Substitutions in a minibinder against a Bacteroidota carboxypeptidase regulatory-like domain-containing protein

Target sequence: MKNMKMTVLALGVMTAGLFAFKGLETGSIKGTVTPADGAVKAWALSATDTLKADIMNGAFEIVNVKPGDYRLIIEAKAPYKSTAKDGVSVKDAQPTDVGEIKLDQ

Starting binder, 85 residues: SEEEEKNELRLAFAEVAALVEIGKKEKARKLFYEAIEIIRKKGYEDVLPKILYQMAKVMDPKDLVKLIKIKDLDDIAKEVEKLFQ

Predicted complex (target, then binder):
């Protein structure tokens, strides 16, 4: 009896909590690139997710980002080199601002 | 179970990345292709792009941008091969 109750509770919490929890805990990753026309996309890569946003006038915001640790990748266009920023930590509904990313050639 | 097998693959790719970092590239290559074969045989191709986060830790950003856009398993393996040279 106790083992059955513990097993059911653990499973129920995982399934019920996942649905409600996802809607309240997503954040975002935002920032700018210089020069403003040097990059086309920002990508956020985690162990489970790959998200993206277009870069518009040097600004980007990747939305619906689950809490976790990300590698941010800036997809540059010629003559600029693509670049990455490790250790981008996203908390619940808070935006994470990575600041200005200066592109190299 | 299928979930356990996918977790073992995630650990394998983490080990591959670690082996690359410490200079054991031949071991990393062997483990990488063993993991790829399991994915191919089991039909787990949809897992590889997300697991490659571990590989991303040791990849040049230019190569990583290419990698995340590739959907074909053999093309992904060719791009990752650069790490083992």
């Amino acid at each position: 009896m106790k083992n059955m109750k513990m097993t059911v509770l653990a499973l129920g919490v995982m399934t019920a909590g996942l649905f409600a929890f996802k809607g309240l805990e997503t954040g975002s990753i935002k920032g700018t690139v210089t020069p403003a026309d040097g990059a086309v996309k920002a990508w956020a890569l985690s162990a489970t997710d790959t998200l993206k946003a277009d870069i518009m006038n040097g600004a980007f915001e990747i939305v619906n980002v689950k809490p976790g640790d990300y590698r941010l990748i800036i997809e540059a266009k010629a003559p600029y080199k693509s670049t990455a920023k490790d250790g981008v930590s996203v908390k619940d509904a808070q935006p994470t601002d990575v600041g200005e990313i200066k592109l190299d050639q | 179970s299928e979930e356990e097998e996918k977790n073992e693959l995630r650990l394998a790719f983490a080990e591959v990345a670690a082996l690359v970092e410490i200079g054991k590239k031949e071991k990393a290559r062997k483990l990488f292709y063993e993991a790829i074969e399991i994915i191919r045989k089991k039909g787990y191709e949809d897992v590889l792009p997300k697991i490659l986060y571990q590989m991303a830790k040791v990849m040049d950003p230019k190569d990583l941008v290419k990698l995340i856009k590739i959907k074909d398993l053999d093309d992904i393996a060719k791009e990752v091969e650069k790490l083992f040279q």

The site on the target consists of strands and neighbouring loops. From binder helix 3, K50 rests on target T48, Y53 lies across target L45, S46 and A47, and the backbone of A56 hydrogen-bonds to target R71. From helix 4, P61 meets target S82, T83 and A84, while L64 sits against target L45, R71 and I73. Binder V65 touches target E75, binder I68 and K69 lean on target W43, and K69 forms a salt bridge with E75.

All structures and effects described here are computed, not measured. Each mutant is made from, and compared with, the best design so far, initially the starting binder.

1. What happens to binding when the binder carries Y53K? Prediction: Binding probably deteriorates sharply. The aromatic ring that covers target L45, S46 and A47 gives way to a flexible, charged chain. The mutant cannot be placed reliably on the target, so poorer packing is only an inferred cause.

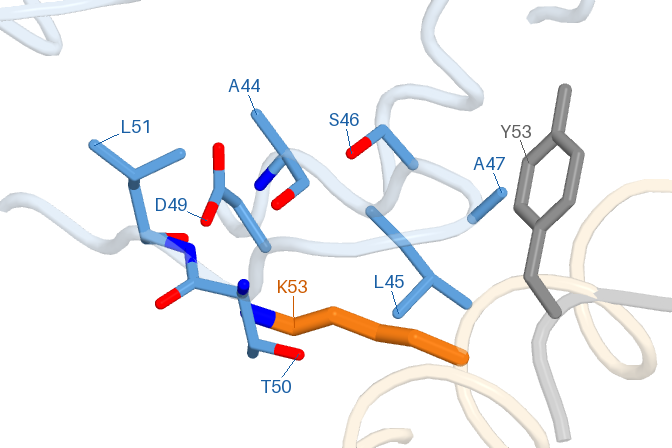
Y53K laid onto the earlier pose, with the old side chain gray, the new one orange and target residues, including L45, S46 and A47, blue. Dashes in these pictures mark polar contacts in a single prediction; the text follows the consensus of the predictions, so the two can differ.

2. True or false: the Y53E/M59L mutant would outperform the best design so far. Prediction: False, it would underperform. An acid replaces the ring over target L45, S46 and A47, while M59, in a binder loop, only grazes target R71 to begin with. Losing the ring seems the likelier cause, but the pose is uncertain and the effects cannot be separated.

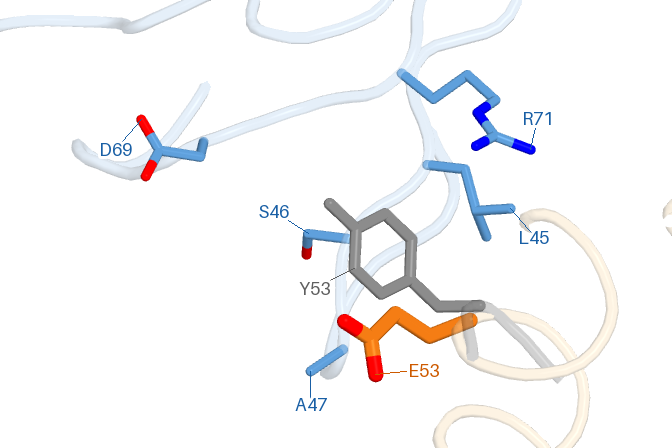
Y53E with target L45, S46, A47, D69 and R71.

3. True or false: L64Y strengthens binding to the target. Prediction: False; binding is expected to get much weaker. The helix 4 leucine fits against target L45, R71 and I73. No dependable pose emerges with tyrosine, whose larger, rigid ring may not fit that space.

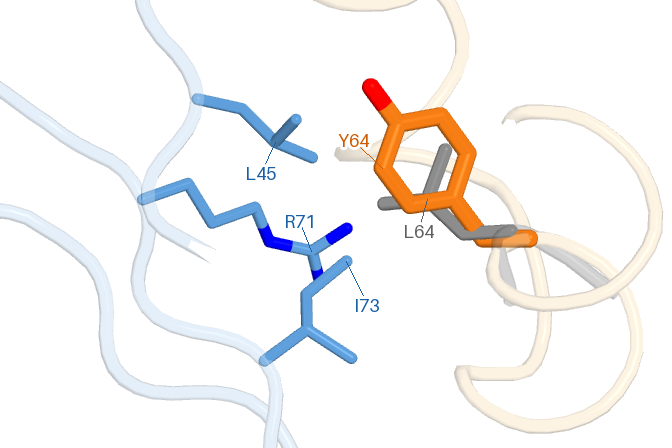
L64Y with target L45, R71 and I73.

4. Does the Y53H mutant bind more tightly than the best design so far? Prediction: No, less tightly. Histidine keeps a ring at this helix 3 position, but a smaller, more polar one that may cover target L45, S46 and A47 less well. Its actual contacts remain uncertain.

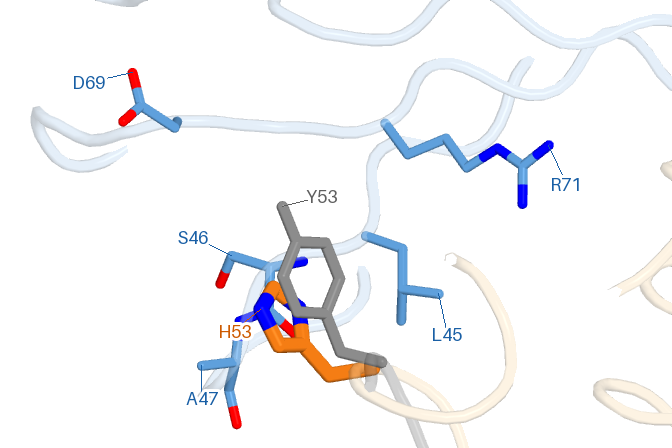
Y53H laid onto the earlier pose, beside target L45, S46, A47 and R71.

5. Does the Y53K/A56S mutant gain or lose affinity? Prediction: It loses affinity. Binder K53 touches target S46 and A47 and hydrogen-bonds to the backbone of target D69, but gives up L45. Binder S56 keeps the backbone bond to target R71 and adds packing there. Elsewhere, binder I68 gains target L45 and binder P61 loses target A84. The setback is smaller than with Y53K alone, suggesting that serine partly compensates.

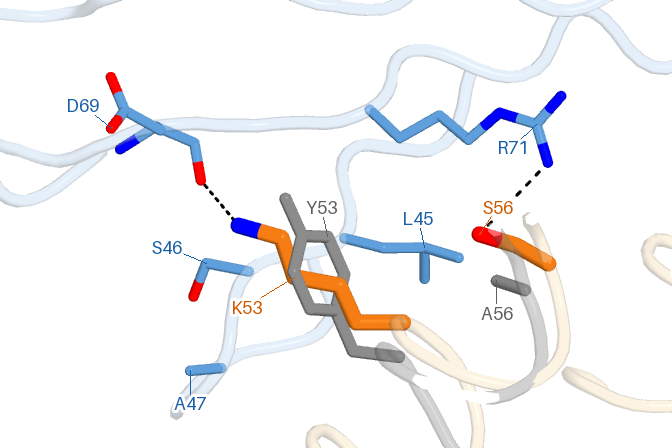
Y53K/A56S with target L45, S46, A47, D69 and R71.

6. Might Y53R/L64P make this a weaker binder? Prediction: Yes, a far weaker one. Both original side chains rest on target L45, and the mutant has no trustworthy pose. Proline lacks the backbone NH that a helix uses for hydrogen bonding, so distortion of helix 4 may compound the lost packing.

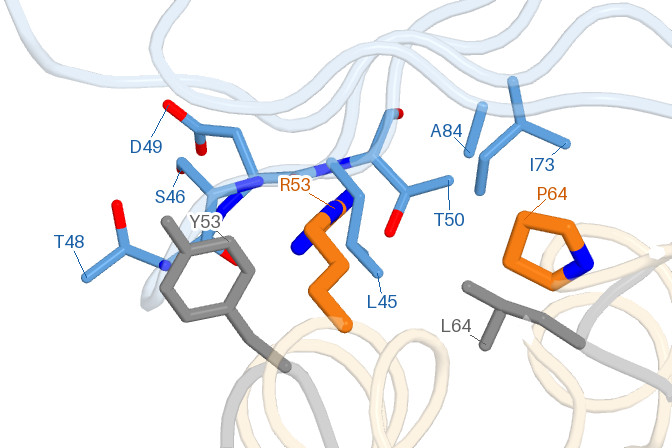
Y53R/L64P laid onto the earlier pose, near target L45, S46, I73 and A84.

7. What happens to binding with K57F/I68P? Prediction: It probably deteriorates greatly. Beforehand, K57 in helix 3 merely brushes target R71, and I68 in helix 4 leans on target W43. The new contacts cannot be assigned. Proline could disturb the helix and its packing against W43, though neither substitution is tested alone.

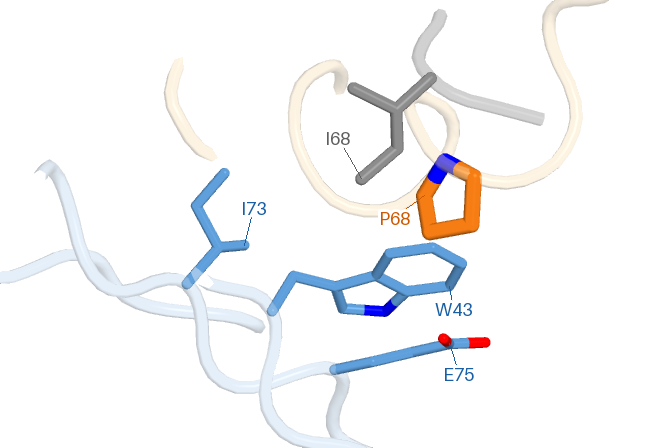
I68P laid onto the earlier pose, with target W43, I73 and E75.

8. True or false: the Y53I/V65Y mutant would outperform the best design so far. Prediction: False, it would fall far short. A short, branched side chain replaces the ring over target L45, S46 and A47, and a bulky ring replaces the helix 4 valine beside target E75. Either could spoil the fit, and there is no reliable pose to decide between them.

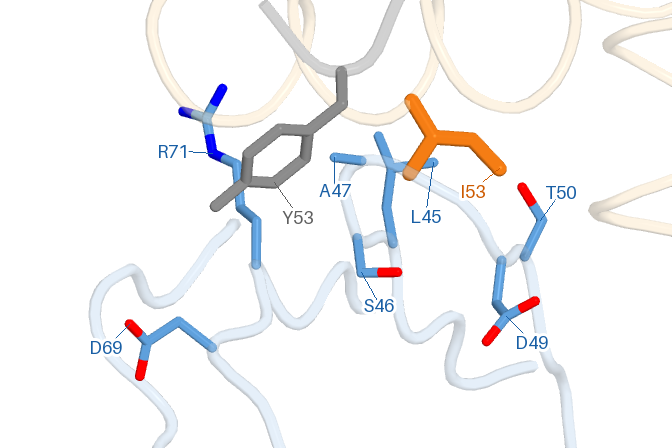
Y53I laid onto the earlier pose, near target L45, S46, A47 and R71.

9. True or false: K62D strengthens binding. Prediction: True, modelled binding improves greatly. The helix 4 lysine hardly reaches target S82, whereas aspartate packs against this loop residue and hydrogen-bonds to its backbone and side chain. A short carboxylate appears well suited to accepting these bonds, outweighing the contact that binder P61 loses with target A84. K62D is carried forward.

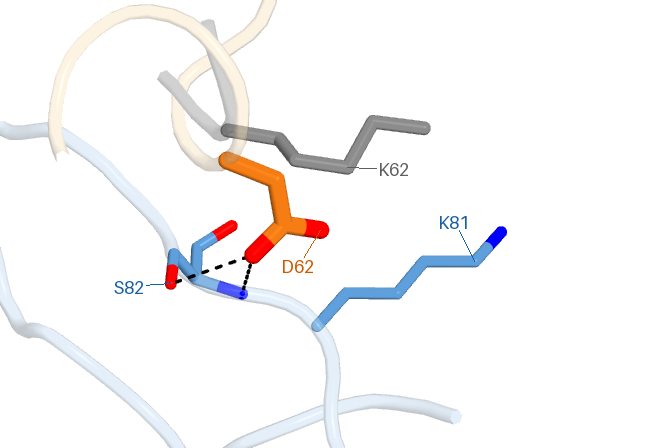
K62D with target K81 and S82.

10. Does the K57R/D62N mutant bind more tightly than the best design so far? Prediction: No, less tightly. Binder R57, like the lysine, only skims target R71, and N62 preserves the contacts with target S82, but binder K69 slips off target W43. The contacts at the substituted positions do not explain the decline. Losing the negative charge may matter, but that change is not isolated.

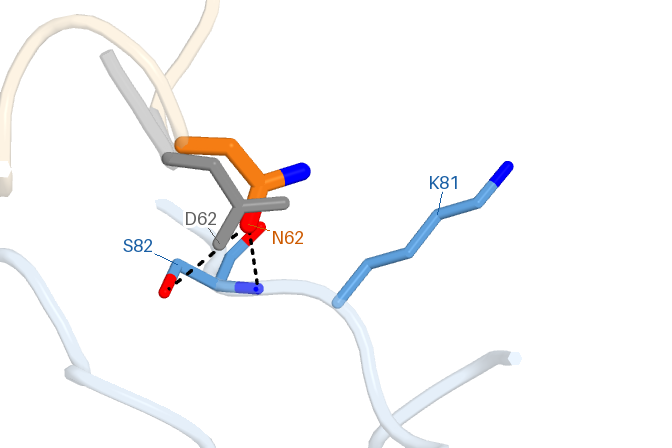
D62N with target K81 and S82.

11. Does the I68V mutant gain or lose affinity? Prediction: Neither; computed affinity is about the same. Valine is a carbon shorter but still touches target W43 and L45 from helix 4, so either branched hydrophobic side chain seems adequate. The design keeps I68.

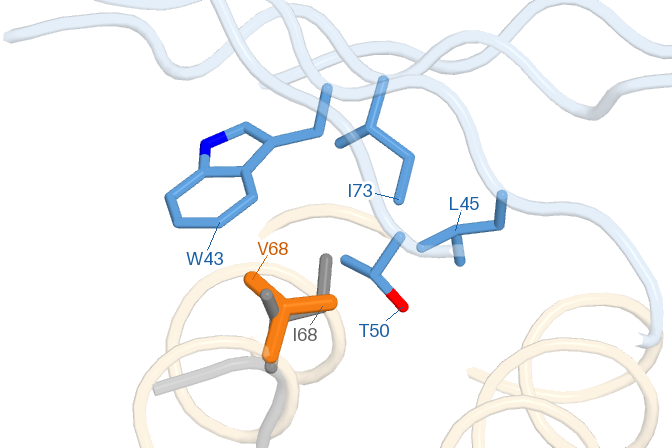
I68V with target W43, L45, T50 and I73.

12. Would Y53R make this a weaker binder? Prediction: Yes, a weaker one. In the best design so far, Y53 covers target L45, S46 and A47, and its backbone hydrogen-bonds to target R71. Arginine retains only A47, again suggesting that a long, charged chain is a poor replacement for the broad ring.

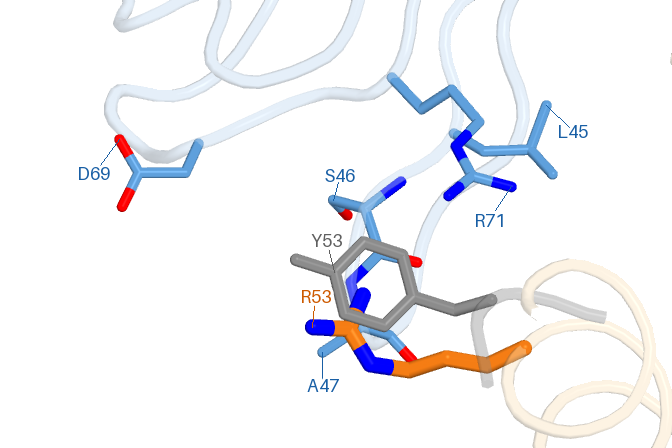
Y53R with target L45, S46, A47, D69 and R71.

13. What happens to binding when the binder carries P61L? Prediction: It probably deteriorates. In helix 4, leucine keeps proline's contacts with target S82 and T83 and adds I73 and A84. However, neighbouring binder D62 loses its hydrogen bonds and packing with S82. The extra bulk apparently displaces something more valuable than it supplies.

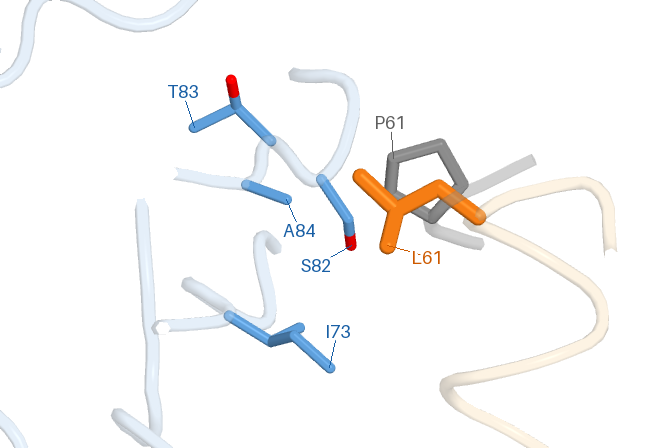
P61L with target I73, S82, T83 and A84.

14. True or false: the K69E mutant would outperform the best design so far. Prediction: False, it would underperform. Glutamate still rests on target W43 from helix 4, but the salt bridge to target E75 disappears. Putting a like charge in place of an opposite one probably accounts for the loss.

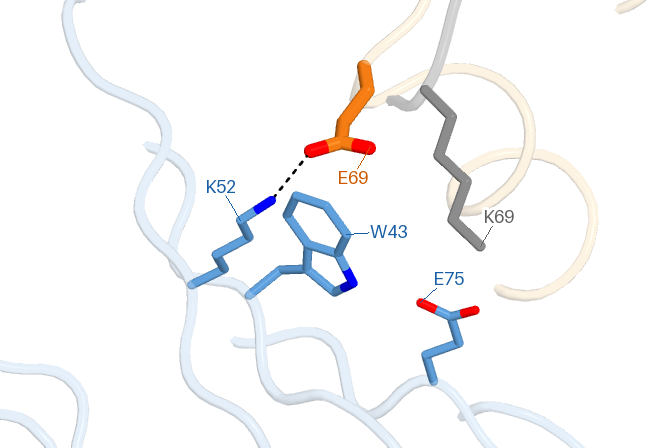
K69E with target W43, K52 and E75.

15. True or false: L52Y/K57F strengthens binding. Prediction: True, a large improvement is expected. In helix 3, position 52 trades leucine's contact with target L45 for tyrosine's with target T50. F57 packs against target R71, which lysine scarcely reaches, and binder P49 gains target D49. Aromatic rings often lie favorably against arginine, although neither substitution can take sole credit. Both are carried forward.

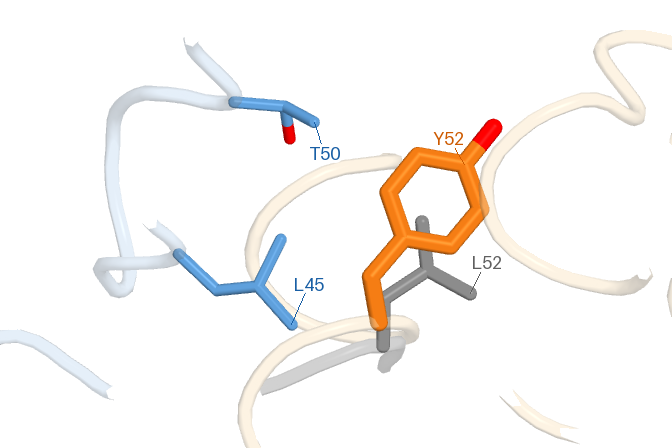
L52Y with target L45 and T50.

16. Does the A56Q mutant bind more tightly than the best design so far? Prediction: No, far less tightly. Alanine here makes only glancing contact with target L45 and R71. Glutamine packs against R71 and hydrogen-bonds to it through both backbone and side chain, yet binder Y52 loses target T50. The longer side chain may push helix 3 out of position.

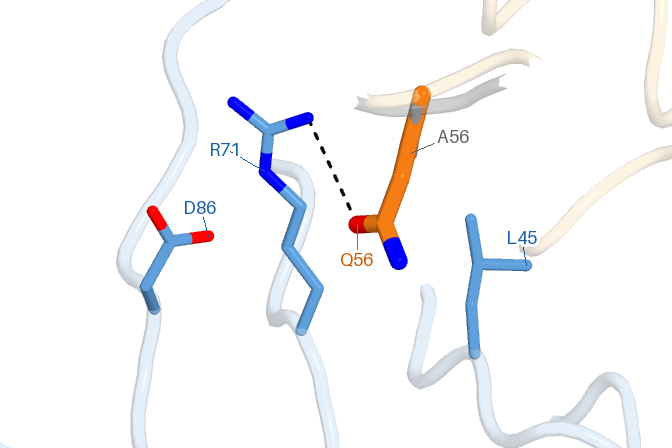
A56Q with target L45, R71 and D86.

17. Does the Y52E mutant gain or lose affinity? Prediction: It loses a great deal. Glutamate exchanges the ring's packing against target T50 for a hydrogen bond, and the backbone-to-backbone bond between binder K50 and target A47 is lost. A polar contact seems a poor trade for the ring, which may also help seat helix 3.

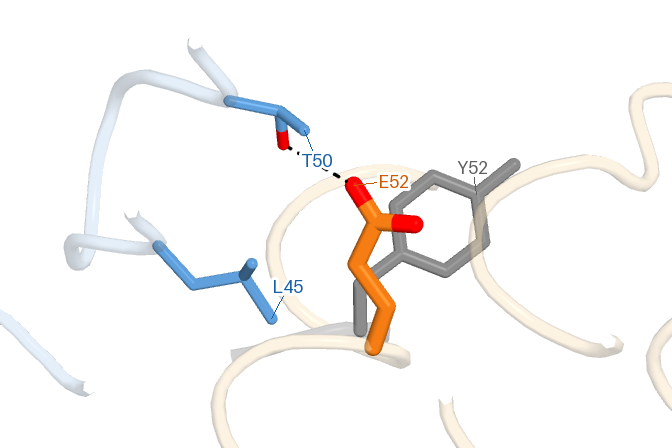
Y52E with target L45 and T50, the earlier binder laid onto the new pose.

18. Might A56S make this a weaker binder? Prediction: Not weaker; stronger, in fact. Where alanine just brushes target L45 and R71, serine hydrogen-bonds to R71 through its backbone, and binder F57 gains target D86. Because the bond does not use the hydroxyl, the benefit may come from a subtle reseating of helix 3 that serine is small enough to allow. A56S is carried forward.

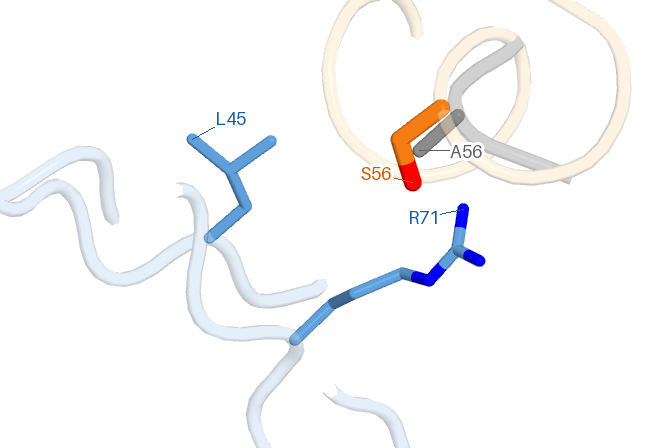
A56S with target L45 and R71.

19. What happens to binding with D62L? Prediction: It probably deteriorates. Leucine's side chain cannot form the hydrogen bonds that aspartate makes from helix 4 to target S82, and it hardly meets that residue at all. This loop appears to prefer a short, polar partner, and D62 stays.

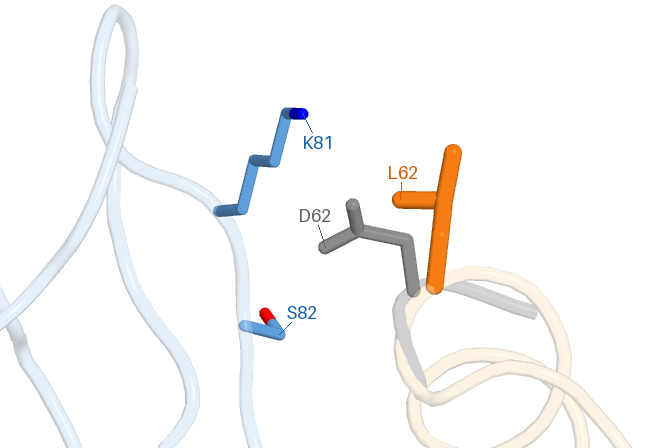
D62L with target K81 and S82.

The best design overall carries L52Y/A56S/K57F/K62D. Its modelled interface is confident, and it is predicted to bind far better than the starting binder.

Final sequence: SEEEEKNELRLAFAEVAALVEIGKKEKARKLFYEAIEIIRKKGYEDVLPKIYYQMSFVMDPDDLVKLIKIKDLDDIAKEVEKLFQ

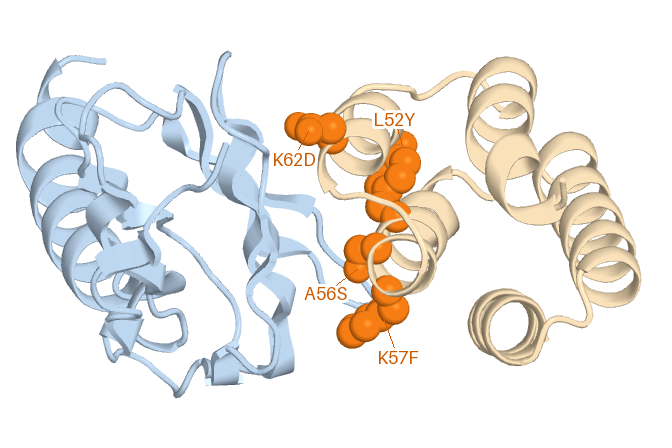
The whole final complex, with the target pale blue, the binder pale orange and side chains that differ from the start as orange spheres.

On binder helix 3, the predictions favor aromatic side chains around a small residue. Y53 covers target L45, S46, A47 and R71, and every mutant replacing it fares worse. Y52 on target T50 and F57 on target R71 and D86 are favored as a pair, while glutamate at 52 is costly. Position 56 does best with serine, its backbone bonded to target R71, and poorly with the longer glutamine.

On helix 4, the predictions favor a compact proline at 61 and aspartate at 62 for the target's S82 loop, leucine at 64 against target I73, isoleucine or valine at 68 against target W43 and L45, and lysine at 69 opposite target E75. Valine remains at 65, though it is never varied alone. They argue against extra bulk at 61 or 64, leucine or lysine at 62 and an acid at 69, and, less directly, against proline at 64 or 68. Added contacts are not expected to help when they cost the binder its hold on target S82 or T50.